The binder covered a patch of shikimate kinase from Aeromonas where a short strand ran beside helices and loops, with hydrophobic side chains flanked by charged ones. Nothing was tested at the bench: all structures and effects on binding were computed.

Target: MTNITQEALIKELEKLEAGSIIAIEGPCSSGKTTLSQVISKRLRLQYIDTDCFIINTKDEYISWLDIEHIKEVINSFSDRKKSLIVSGICLQRTLSLIGLSATFTVYIKKLSNEGIWNYGFDISNCMENGDNSIPTLQPHKSDMVYHLEYAPHEKANFIYTYQTD

Starting binder: MSRLDLGSMPASADPEEKREYVRRALAGYDISPADREALIEAAADFDPDDASTQNRLLSLGYALLIEETDDGRYELTLLRGRSRR

The binder's third helix lay against target Y47, I48, C52 and F53, while its strands met the target helix running from H69 to R80. Each mutant was compared with the parent, the best design up to that point.

## Mutant 1

The binder was changed by R3H/A51L/R80E. R3 had sat near the like-charged target R80, A51 rested on target Y47, and binder R80 grazed target H69 and E72. The predicted result was impaired binding. H3 found no steady partner, L51 lay on target Q46 instead, and binder L79 lost its backbone hydrogen bond to target H69. Leucine may have been too bulky beside the tyrosine.

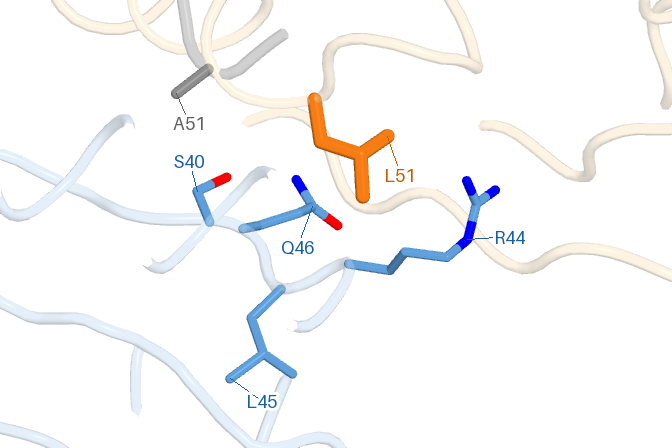
A51L near target R44, L45 and Q46, old binder overlaid on the new pose, with the old side chain gray, the new orange and target residues blue. These views use one predicted model apiece and draw its polar contacts as dashes; only those that persist from model to model count as bonds in the text.

## Mutant 2

L79 touched target V73 and hydrogen-bonded through its backbone to target H69. After L79V, the binder was predicted to bind tighter. Valine kept both contacts and added target E72, while binder R3 gained bonds to target S76 and D79, although some contacts elsewhere lapsed. A shorter, strand-favoring side chain probably seated the sheet better. This became the parent.

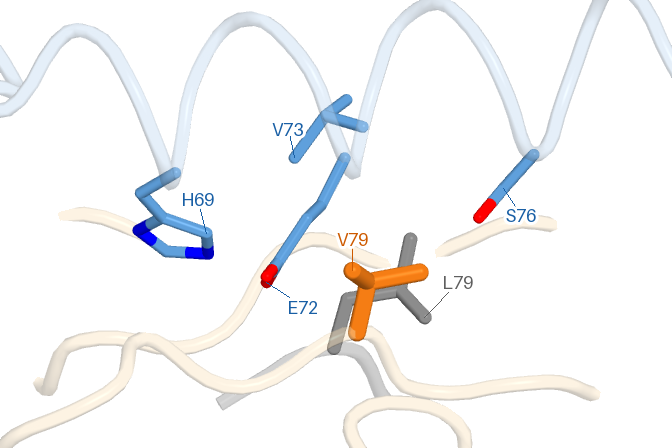
L79V with target H69, E72, V73 and S76.

## Mutant 3

In D5E/A51S/R82E, only A51 had a steady contact beforehand, with target Y47. The mutations left a weaker predicted binder. E5 formed a salt bridge with target R80, S51 stayed on Y47, and E82 brushed target D66. Repulsion between those last two acids may have outweighed the new bridge.

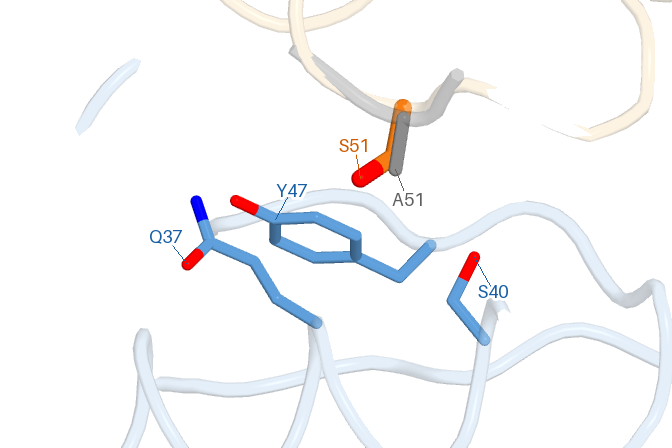
A51S with target Q37, S40 and Y47.

## Mutant 4

M1S/E67D/T77V replaced a free M1, an E67 lying on target K82, and a T77 hydrogen-bonded to target R80. This binder outperformed the parent in prediction and succeeded it. D67 stayed on K82 and V77 gave up the hydrogen bond, but binder E75 now paired with target R80, and binder S2 with target E72. The new pairings may have helped, though no mutation could be credited individually.

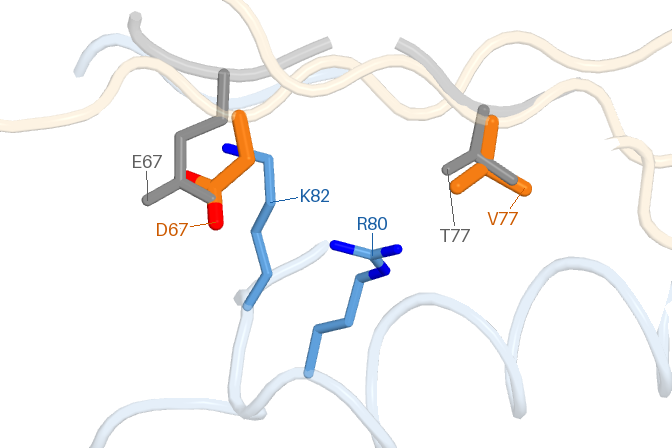
E67D and T77V with target R80 and K82.

## Mutant 5

Next came A51S/Y62L/L65V. A51 rested on target Y47, Y62 grazed target H69, and L65 spanned target S76, F77, R80 and K82. The computed verdict was a gain, and all three were carried forward. S51 and binder N55 both hydrogen-bonded to the backbone of Y47, while V65 kept just S76 and F77. Satisfying the strand's backbone plausibly helped, but A51S had also appeared in mutant 3, so its own worth remained uncertain.

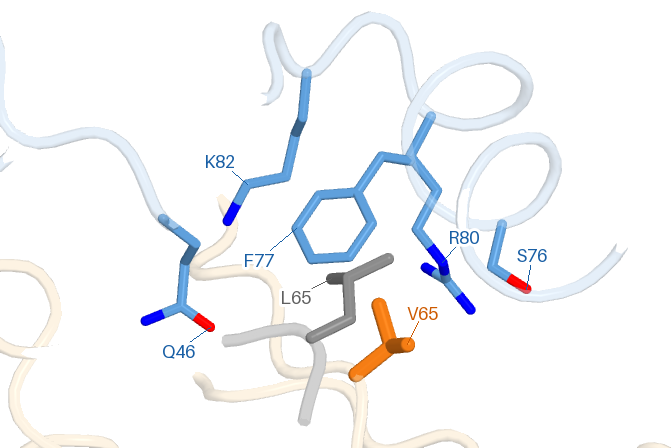
L65V with target S76, F77, R80 and K82.

## Mutant 6

The binder was changed by S51E/G61T/D67S. S51 bonded to target Y47, G61 skimmed target H69, and D67 by now formed salt bridges with target R80 and K82. Predicted binding was severely impaired, with no reliable placement on the target. Crowding Y47 and removing the acid were both plausible causes.

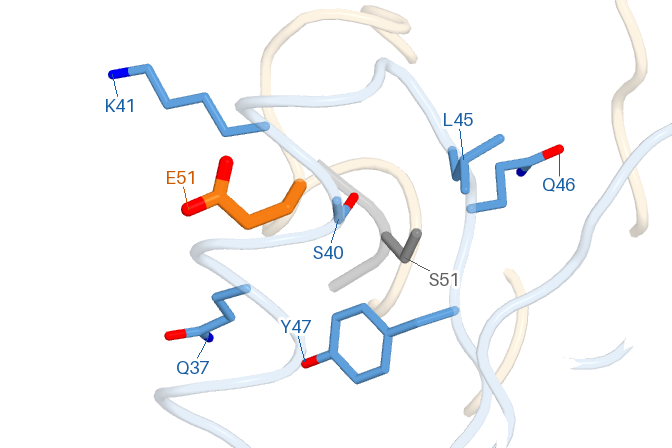
S51E with target S40, Q46 and Y47.

## Mutant 7

Binder R80 only brushed target H69. After R80E, the binder was expected to bind about as before, and the parent stayed. Contacts shifted elsewhere, but E80 remained just as peripheral, which probably explained why reversing the charge mattered so little.

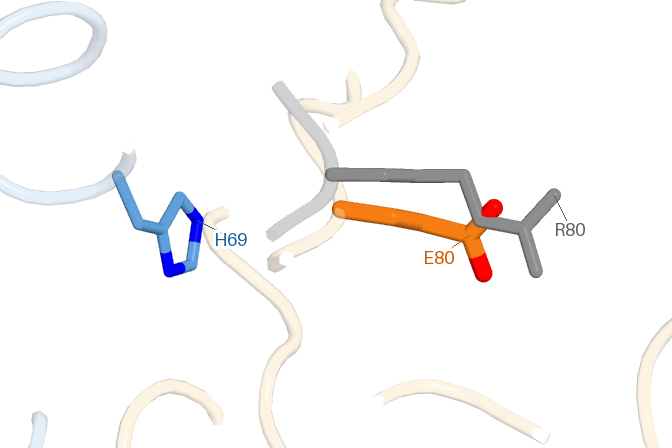
Binder R80E with target H69.

## Mutant 8

P48L/L58K/S59H altered L58, nestled against target I48, C52 and F53, along with P48 and S59, which made only glancing contacts. It left a far weaker predicted binder that could not be placed with confidence. Lysine would have brought a charge into a hydrophobic patch, a likely cost.

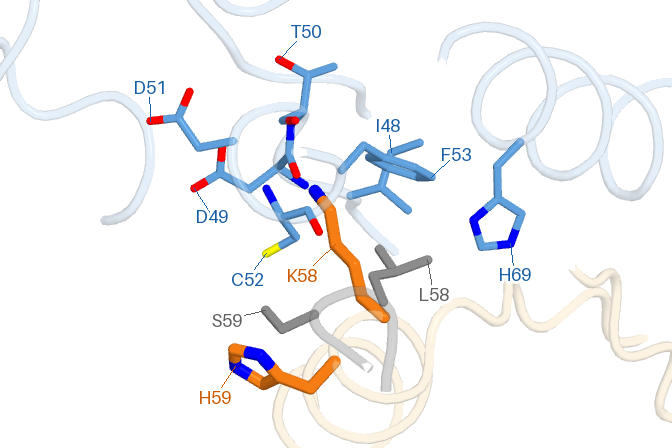
L58K and S59H near target I48, C52 and F53, overlaid on the parent's pose.

## Mutant 9

Before N55Q/L58I/V77A, N55 bonded to the backbone of target Y47 and D49, L58 occupied the patch at target F53, and V77 grazed target R80. The mutant greatly underperformed the parent in prediction, and its position was uncertain. Even conservative swaps change geometry: glutamine may have overreached, or isoleucine branched too near the helix backbone.

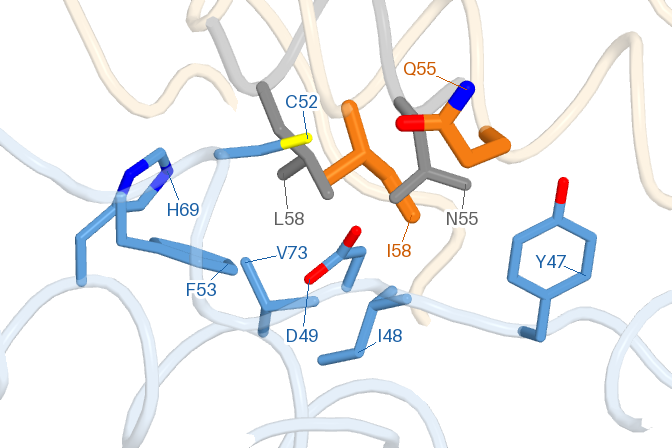
L58I and N55Q near target Y47, D49 and F53, overlaid on the parent's pose.

## Mutant 10

D49E/V65E/G81T replaced binder D49, paired with target R44; V65, against target S76 and F77; and G81, whose backbone bonded to target H69. The computed verdict was a heavy loss, with no dependable complex. An acid against phenylalanine seemed a poor match, and threonine may have strained the loop.

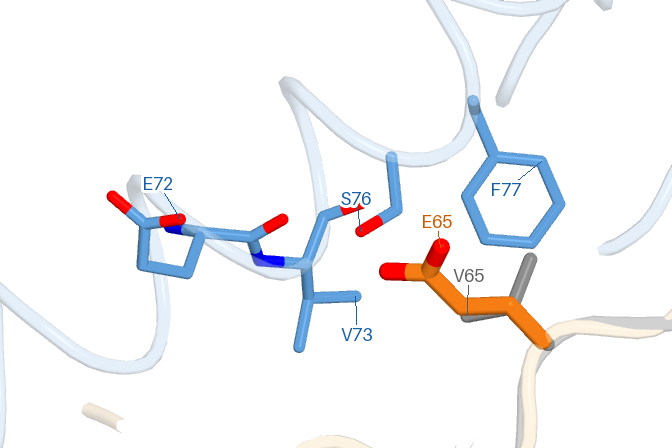
V65E near target S76 and F77, overlaid on the parent's pose.

## Mutant 11

The binder was changed by S51L/A63P/R82H. S51 bonded to target Y47, A63 skimmed target H69 and V73, and R82 now held target I55 and D66. Predicted binding suffered badly, and no trustworthy arrangement emerged. Leucine lacked the hydroxyl, proline could have disrupted the strand, and histidine was unlikely to sustain the salt bridge with D66.

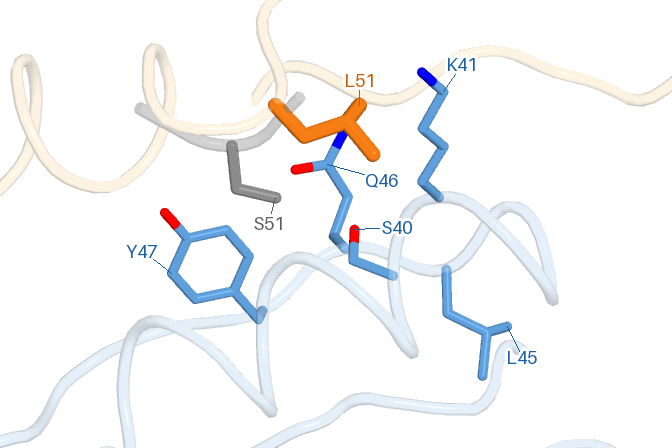
S51L with target S40, Q46 and Y47.

## Mutant 12

E16, in the binder's first helix, had no lasting target contact. After E16D, the binder was expected to bind much as before. D16 made no contact either, and the mutation was not kept.

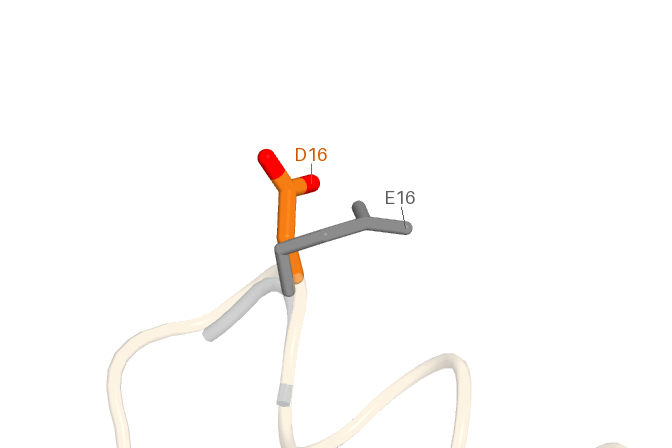
E16D, with no target residue near enough to draw.

## Mutant 13

E37, in the binder's second helix, also lay away from the interface. E37A left an about equally good predicted binder, and the parent remained. The deleted charge was presumably too remote to matter.

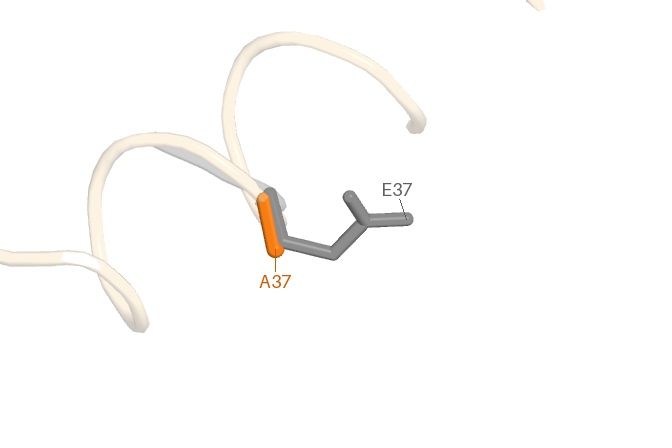
E37A, with no target residue close enough to show.

## Mutant 14

S51H/N55R/R80E replaced the residues bonded to the backbone of target Y47, plus the peripheral binder R80. The mutant fell far below the parent in prediction. R55 gained a salt bridge with target D49, but the backbone bonds vanished and binder L58 lost target I48. Since R80E alone was neutral, the larger residues at 51 and 55 were the likely cause.

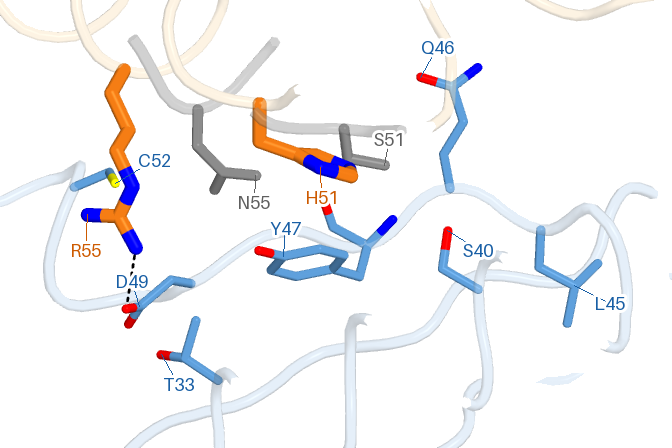
N55R and S51H with target Y47, D49 and C52.

## Mutant 15

L58R/V65L/G81P altered the residues meeting target F53, F77 and H69, respectively. The computed verdict was a large loss, without a credible docked position. Earlier parents had tolerated L65, so suspicion fell on the charge at 58 and the rigid proline at 81.

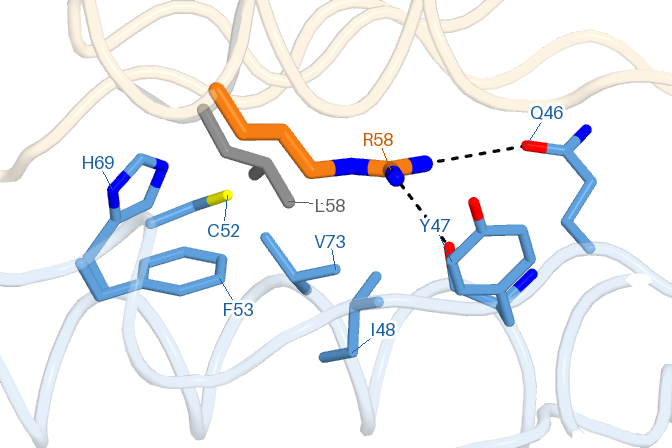
L58R with target I48, C52 and F53.

## Mutant 16

The binder was changed by R3S/G61Q/V79K. R3 engaged target E72, S76 and D79, G61 skimmed target H69, and V79 held target H69, E72 and V73. Predicted binding was greatly impaired. The binder shifted, S3 lost its partners, and K79 traded valine's contacts for a salt bridge with E72, apparently too little compensation.

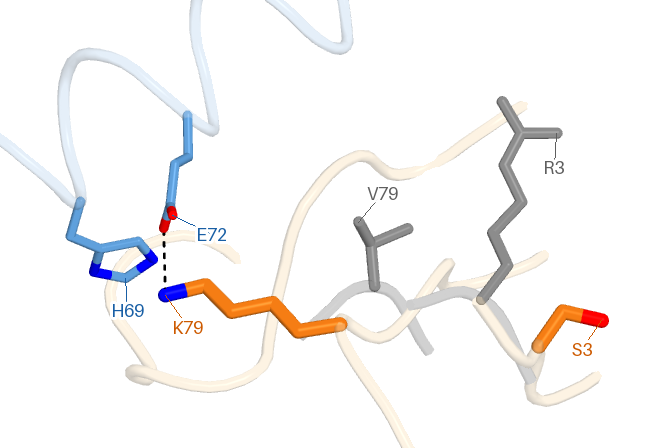
V79K and R3S with target H69 and E72, old binder overlaid on the new pose.

## Mutant 17

N55Q/G61D/G81P replaced N55, bonded to target Y47 and D49, and two glycines beside target H69. Afterward the binder was predicted to bind far more loosely, with no well-defined position. Each mutation echoed an earlier setback, so either glutamine's extra length or less flexible loops could have been responsible.

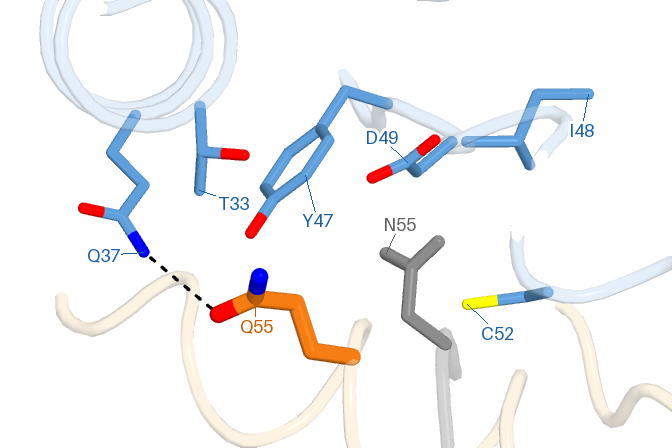
N55Q with target Y47, D49 and C52.

## What the target favored

The best design was mutant 5, carrying M1S/A51S/Y62L/L65V/E67D/T77V/L79V. It had a confidently modelled interface and far better predicted binding than the start.

Final binder: SSRLDLGSMPASADPEEKREYVRRALAGYDISPADREALIEAAADFDPDDSSTQNRLLSLGLALVIDETDDGRYELVLVRGRSRR

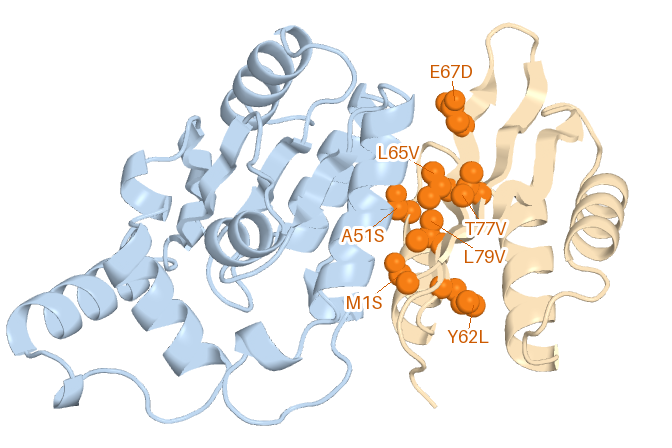
The final complex, target pale blue and binder pale orange, with side chains that differ from the start as orange spheres.

The predictions favored a small residue at binder position 51 and asparagine at 55, bonding to the target strand around Y47. They favored leucine at 58 against target I48, C52 and F53, and compact valines at 65 and 79 along the target helix. Only L79V was shown to help on its own; the other preferences were inferred from combined mutations.

Around this core, the favored design matched charges: binder R3 with target E72 and D79, binder D49 with target R44, binder D67 and E75 with target R80, and binder R82 and R84 with target D66. Binder positions 16, 37 and 80 tolerated the changes tried. The predictions argued against bulk at 51 or 55, charges at 58, 65 or 79, and replacing the glycines at 61 and 81. A new salt bridge did not appear to repay lost packing and backbone hydrogen bonds.